# Side-chain changes in a nanobody against the DnaG Toprim domain

A protein surface that mixes hydrophobic side chains with charges of both signs is difficult to cover. A binder must shield the greasy parts from water without burying a charge that has no partner. The target here, the Toprim domain of DNA primase DnaG from Caldivirga maquilingensis, presents such a surface across helices, a loop and a strand.

Target sequence: DTVIIVEGRADVVNLIKHGYRNVIAIEGASGGIPKTVIELSRRKTTIAFTDGDRGGEMILRELLKVADIDYIARAPP

Starting nanobody (VHH): QVQLVESGGALVQPGGSLRLSCAASGFTSSISISRWYRQAPGKEREWVAGISDVDGYISYEDSVEGRFTISRDDARNTVYLQMNSLKPEDTAVYYCTKMVVSGDLRFIRSYWGQGTQVTVSS

Backbone model:
Amino acid sequence: DTVIIVEGRADVVNLIKHGYRNVIAIEGASGGIPKTVIELSRRKTTIAFTDGDRGGEMILRELLKVADIDYIARAPP
Amino acid sequence: QVQLVESGGALVQPGGSLRLSCAASGFTSSISISRWYRQAPGKEREWVAGISDVDGYISYEDSVEGRFTISRDDARNTVYLQMNSLKPEDTAVYYCTKMVVSGDLRFIRSYWGQGTQVTVSS
Repeated sequence: DTVIIVEGRADVVNLIKHGYRNVIAIEGASGGIPKTVIELSRRKTTIAFTDGDRGGEMILRELLKVADIDYIARAPP
Repeated sequence: QVQLVESGGALVQPGGSLRLSCAASGFTSSISISRWYRQAPGKEREWVAGISDVDGYISYEDSVEGRFTISRDDARNTVYLQMNSLKPEDTAVYYCTKMVVSGDLRFIRSYWGQGTQVTVSS
């Protein structure tokens, strides 16, 4: 089973509109990657989907440190 | 040729200590994350600890934090897991892994060692 991790809630809505179901946003009130997202990444095949800009790069580097990411998908800048 | 070799697994009494080593060879990427996983018979594999080769960020699974310490010797391309206050539930095959990310951040490749057996006798 596969989960897609995205930056924000708008990304979730967009992916669900295009037929993806297991989509989780990491945008939150405080910094850092939510523990529940980290734990989920260790049980499921995980795709990190981020913007192709420097902001997306920073988020991806954070995810790679703490979560068990299997695949990377980058949106065009 | 990329290779990871674990060593240091042994039989120890509860409360004892072990130091696992993971020697890496053939890696040239500057963006990589080293991790330890473990798997007990009949259980799912679980993440134990990780260390980033980029900034040295360290993280631990809750049940081992305070007892296990991950560290790195860059000169020897070796990652260590110091395990203190060992308990029977720490019994497992321990695997080291290295996740390498391409410079353009588009691809991941993960490498696994063969594993080393740690047994904590009750």

All structures and outcomes come from computational prediction, and none was measured in a laboratory. Residues are numbered sequentially along each chain, not by an antibody scheme. Each trial is compared with the parent, the best design up to that point.

## Trial 1: R35K and Y57P

In the binder's CDR1, R35 hydrogen-bonds to the backbone of target A67, while Y57 in CDR2 lies against target K65 and V66. With both changed, predicted binding is weaker, and the parent stays. The variant cannot be placed reliably on the target. Proline may distort CDR2 as well as remove an aromatic contact, but the changes are not separated here.

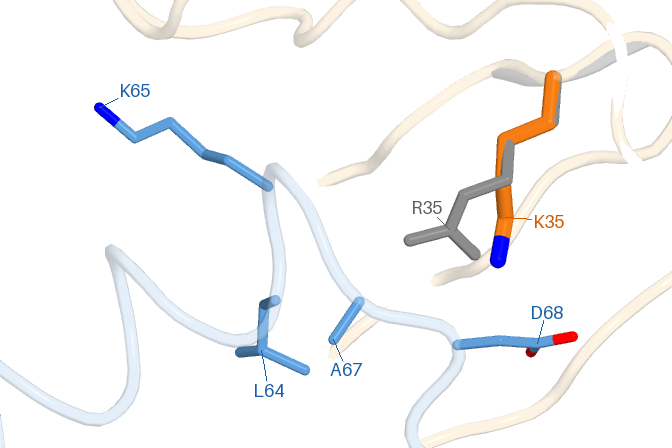
R35K laid onto the parent's pose, with the old side chain gray, the new one orange and target L64, K65, A67 and D68 blue. The close-ups each come from a single predicted structure, whose polar contacts are dashed; the discussion ignores those that don't recur across predictions.

## Trial 2: I33F

Binder I33, in CDR1, rests against L64 and K65 on a target helix. The phenylalanine variant is predicted to bind better and becomes the parent. F33 touches the same residues, so the likely gain is in fit: a broad ring can cover more of the leucine and of the lysine's hydrocarbon stem.

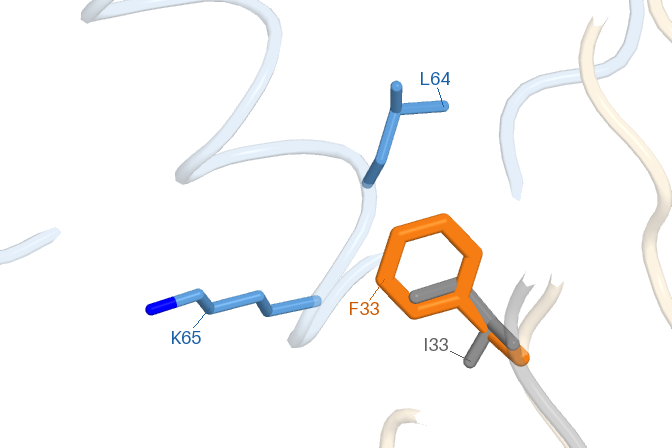
I33F beside target L64 and K65.

## Trial 3: R35D and D55W

Binder R35 now hydrogen-bonds to the backbone of target L64 and A67 and forms a salt bridge with target D68. In CDR2, D55 pairs with target K65. The double change is predicted to bind far more weakly and is dropped. No dependable pose emerges, but aspartate would probably repel D68, and tryptophan offers K65 no countercharge.

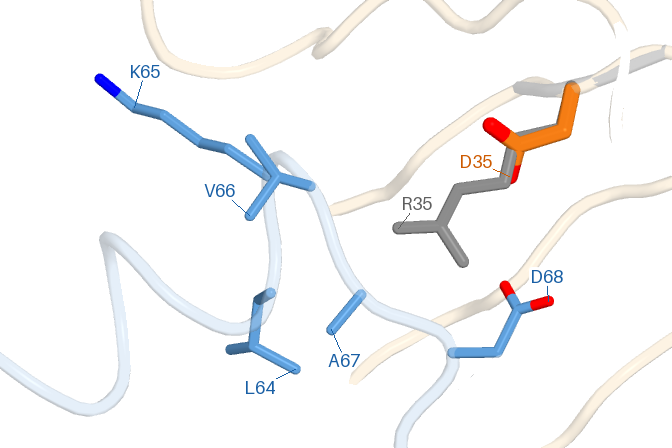
R35D laid onto the parent's pose, with target L64, K65, V66, A67 and D68.

## Trial 4: R106M

R106, in the binder's CDR3, lies against R74 on the target strand. Methionine makes predicted binding much weaker, so arginine stays. The variant's placement is uncertain. Arginines can stack their flat guanidinium groups despite their like charges, and losing such an arrangement may matter in this parent.

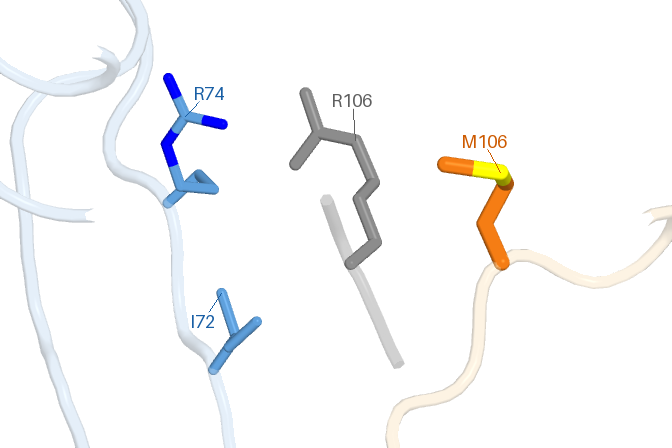
R106M laid onto the parent's pose, near target I72 and R74.

## Trial 5: R106W

Tryptophan replaces the same binder arginine, the neighbour of target R74. This variant is predicted to bind worse and is set aside, again without a trustworthy pose. The penalty is smaller than with methionine, perhaps because a flat ring partly imitates the face of a guanidinium group.

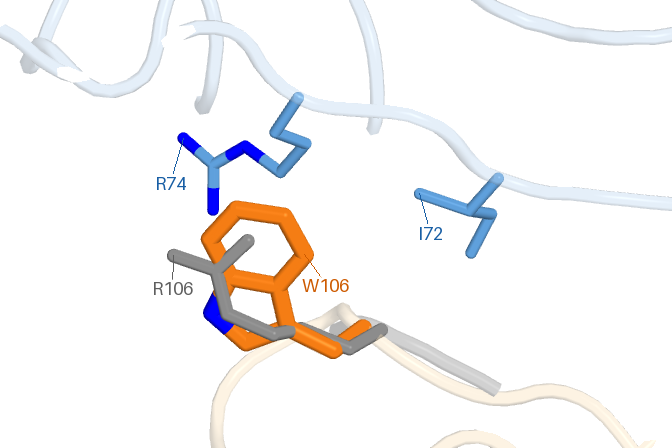
R106W with target I72 and R74.

## Trial 6: R35H and D55E

These changes alter binder R35, which engages target D68 and the nearby backbone, and binder D55, the partner of target K65. Predicted binding is far weaker, and neither is kept. The model settles on no reliable arrangement. Histidine is shorter than arginine and mostly neutral, while glutamate moves the acidic charge outward, so either could disrupt a salt bridge.

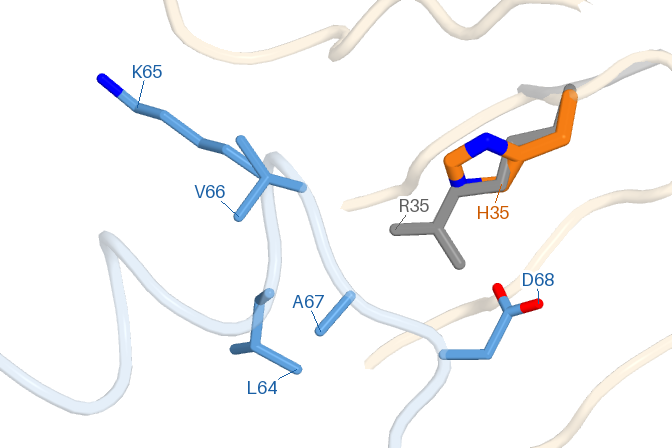
R35H laid onto the parent's pose, with target L64, K65, V66, A67 and D68.

## Trial 7: R35K and S59Q

Binder R35 bonds to target D68 and the backbone of L64 and A67, whereas S59 in CDR2 has no consistent target contact. The variant is predicted to bind much more tightly and becomes the parent.

K35 gives up the backbone bonds but lies against D68 and keeps the salt bridge. Q59 hydrogen-bonds to target R42 and the backbone of target V66, also resting against that valine, and binder M99 gains contact with target I69. Glutamine plausibly spans a gap that serine cannot, although the gain belongs to the pair.

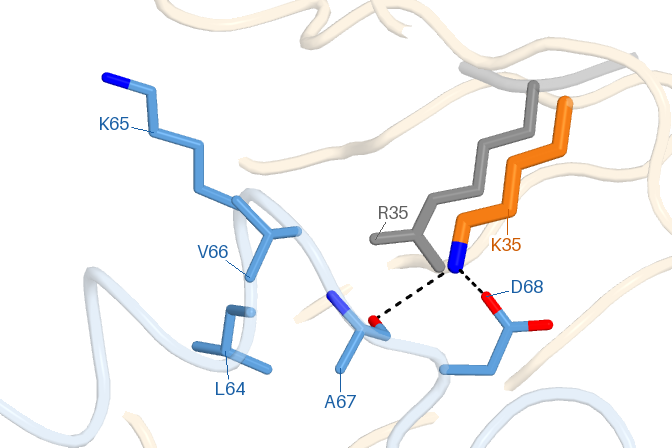
R35K with target L64, K65, V66, A67 and D68.

## Trial 8: K35R

Binder K35, paired with target D68, returns to arginine while Q59 remains. Predicted binding is weaker, so lysine stays. R35 keeps the D68 contacts and adds a hydrogen bond to the backbone of target A67, so the contacts do not explain the loss. Lysine's advantage in this setting does suggest that Y57P contributes to the result of trial 1.

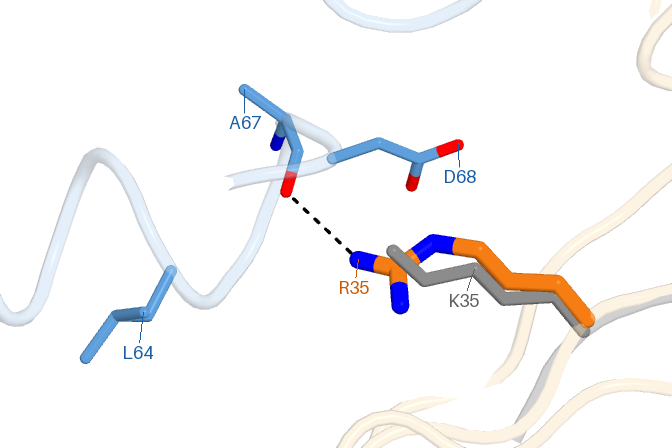
K35R near target L64, A67 and D68.

## Trial 9: Y57E and Q59E

Binder Y57 leans on target K65, and binder Q59 bonds to target R42 and the V66 backbone. With glutamate at both positions, the design is predicted to bind far worse and is discarded. Its contacts cannot be assigned with confidence. Acids might seem suited to these basic neighbours, but glutamate lacks tyrosine's ring and cannot donate a hydrogen bond to a backbone carbonyl as glutamine can. Crowding acids near binder D55 may add to the cost.

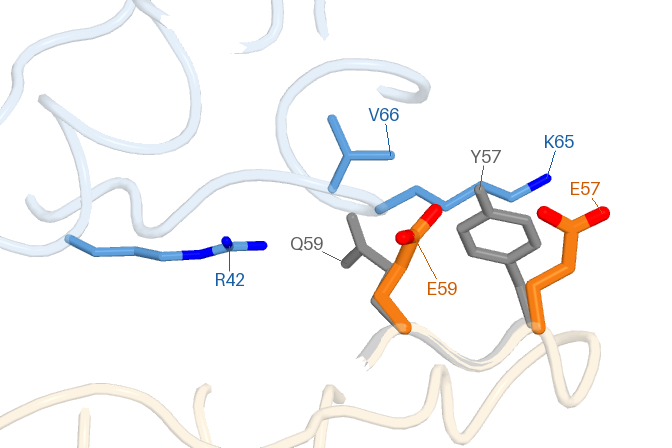
Q59E and Y57E laid onto the parent's pose, with target R42, K65 and V66.

## Trial 10: K35R and M99K

Binder K35 pairs with target D68, and M99 in CDR3 touches target L64, D68 and I69. Together the changes give stronger predicted binding, and both pass into the new parent.

K99 lies along target D68, I69 and D70, forming salt bridges with the aspartates and a hydrogen bond to the I69 backbone. R35 regains its bond to the target A67 backbone. Binder I108 picks up target Y71, while Q59 loses its bond to target R42. Since K35R alone is unfavorable in trial 8, the credit goes to M99K, probably because its charge complements the acidic loop.

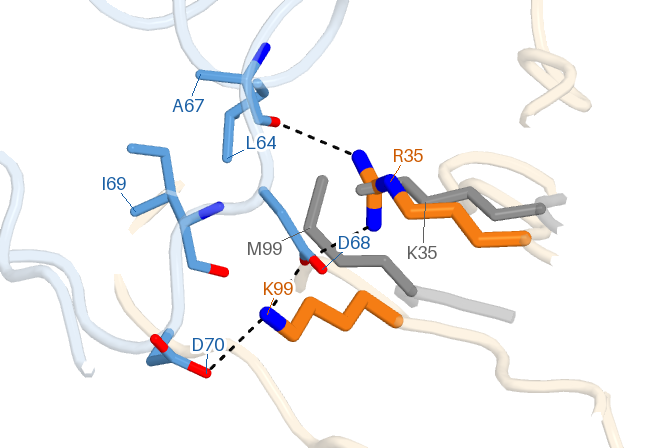
M99K and K35R with target L64, A67, D68, I69 and D70.

## Trial 11: K99R

Arginine replaces binder K99, which runs along target D68, I69 and D70. The result is predicted to bind more weakly, and lysine is retained. R99 preserves the salt bridges and backbone bond but loses the close packing, and binder R106 moves against the like-charged target R74. Shape therefore seems to matter here along with charge.

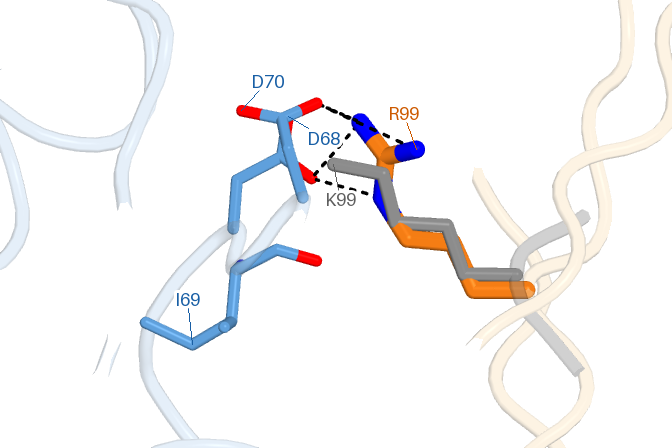
K99R beside target D68, I69 and D70.

## Trial 12: D55N and R106Y

Binder D55 forms a salt bridge with target K65, while R106 in this parent only grazes target I72. The variant is predicted to bind worse and is not carried forward. Y106 settles against target R74, but neutral N55 hardly reaches K65. The lost salt bridge is a plausible cause, though neither change is tested alone.

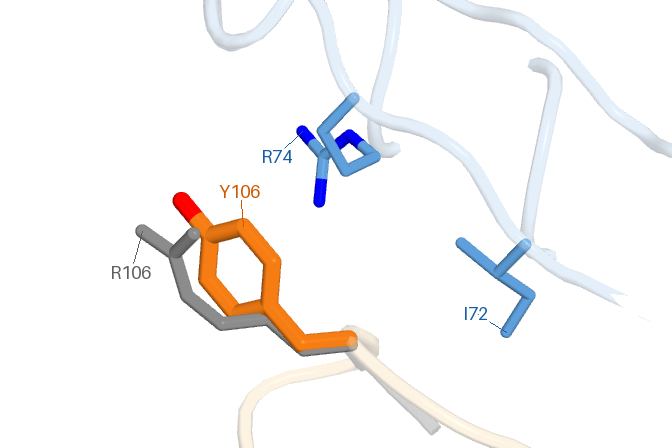
R106Y with target I72 and R74.

## Trial 13: F107L

F107, in the binder's CDR3, makes only glancing contact with target I72. Leucine leaves predicted binding about the same, and the parent stands. L107 is just as peripheral, which suggests that the aromatic ring adds little to the interface.

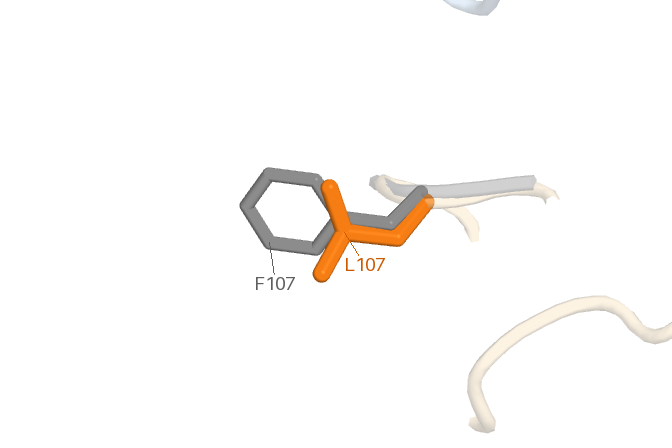
F107L, with no target residue close enough to be drawn.

## Trial 14: R106T

Threonine replaces binder R106, which just brushes target I72. Predicted binding is essentially unchanged, so the parent keeps arginine. T106 has the same marginal contact. The contrast with trials 4 and 5 may reflect the different parent: there R106 lies against target R74, whereas here it has little contact to lose.

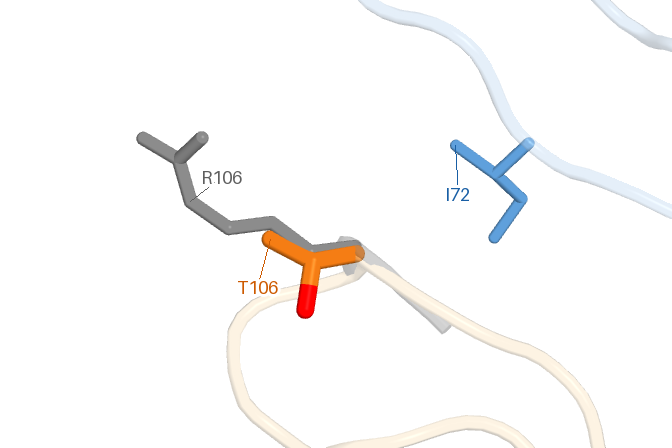
R106T near target I72.

## Trial 15: Q59S and L105G

Binder Q59 holds target V66 through packing and a backbone bond, and L105 in CDR3 nestles among target E57, L60 and R61. Shortening both makes predicted binding much weaker, and the variant is dropped.

S59 merely skims target R42, and the G105 backbone bonds to target R74. Binder R35 and K99 lose packing against target D68 and D70, respectively, and binder D62 approaches the like-charged target E39. Removing these side chains probably lets the interface shift, though their separate costs are unknown.

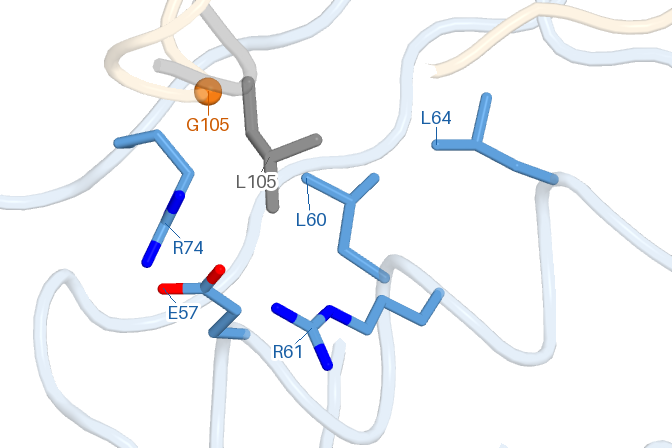
L105G with target E57, L60, R61, L64 and R74.

## Trial 16: L105A and I108L

Binder L105 contacts target E57, L60 and R61, while I108, also in CDR3, covers target I69 through I72. This variant is predicted to bind far more weakly, leaving the parent in place.

A105 loses the helix contacts and bonds through its backbone to target R74, and L108 trades target I69 for L64. Binder Q59 and the G103 backbone gain hydrogen bonds to target R42 and R61, respectively, but K99 loses packing against target D70 and R106 nears the positive target R74. The new bonds apparently cannot replace a close hydrophobic fit, and either change could be responsible.

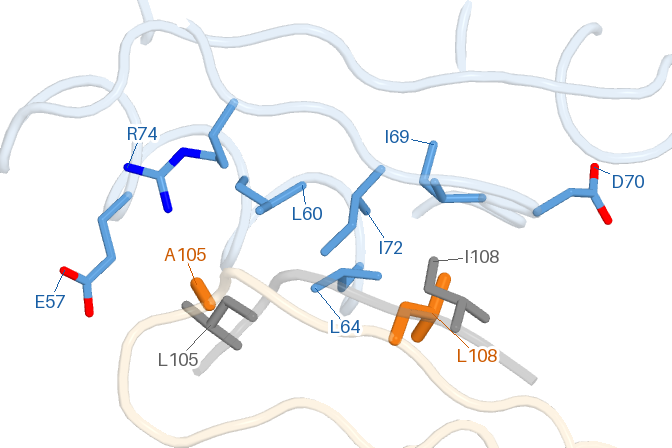
I108L and L105A with target E57, L60, L64, I69, D70, I72 and R74.

## The design with I33F, S59Q and M99K

The best design of the series comes from trial 10 and is predicted to bind far better than the start, with a confidently modelled interface. It carries I33F, S59Q and M99K, and position 35 is again arginine.

Final sequence: QVQLVESGGALVQPGGSLRLSCAASGFTSSISFSRWYRQAPGKEREWVAGISDVDGYIQYEDSVEGRFTISRDDARNTVYLQMNSLKPEDTAVYYCTKKVVSGDLRFIRSYWGQGTQVTVSS

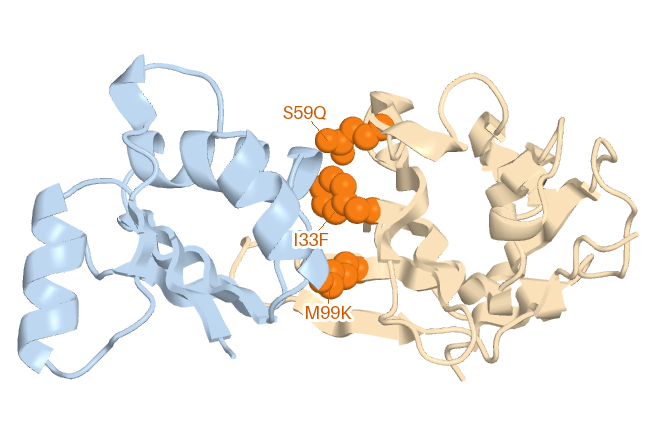
The whole final complex, with the target pale blue, the binder pale orange and the side chains that differ from the start as orange spheres.

## What this target wants from a binder

The predictions favor positive side chains facing the target's acidic loop at D68 and D70. Lysine suits binder position 99 better than methionine or arginine. Position 35 accepts arginine or lysine, with lysine preferred alongside M99 and untested alongside K99. Binder Y37 adds a hydrogen bond to D68.

Around target L64, K65 and V66, the favored binder has aromatic F33 and Y57, acidic D55, and a glutamine at 59 that reaches the backbone. Hydrophobic L105 and I108 cover the target helix and strand. Binder W47 and V101 touch target R42 and L64, respectively, but like Y37 are never varied. Positions 106 and 107 tolerate threonine and leucine, respectively, in the final setting, although 106 is sensitive where it lies against target R74.

On the evidence of paired changes, the predictions disfavor removing the positive charge at 35, replacing D55, putting proline at 57 or acids at 57 and 59, and shrinking L105. Even a swap between lysine and arginine can weaken predicted binding, so each side chain needs a suitable shape as well as a suitable charge.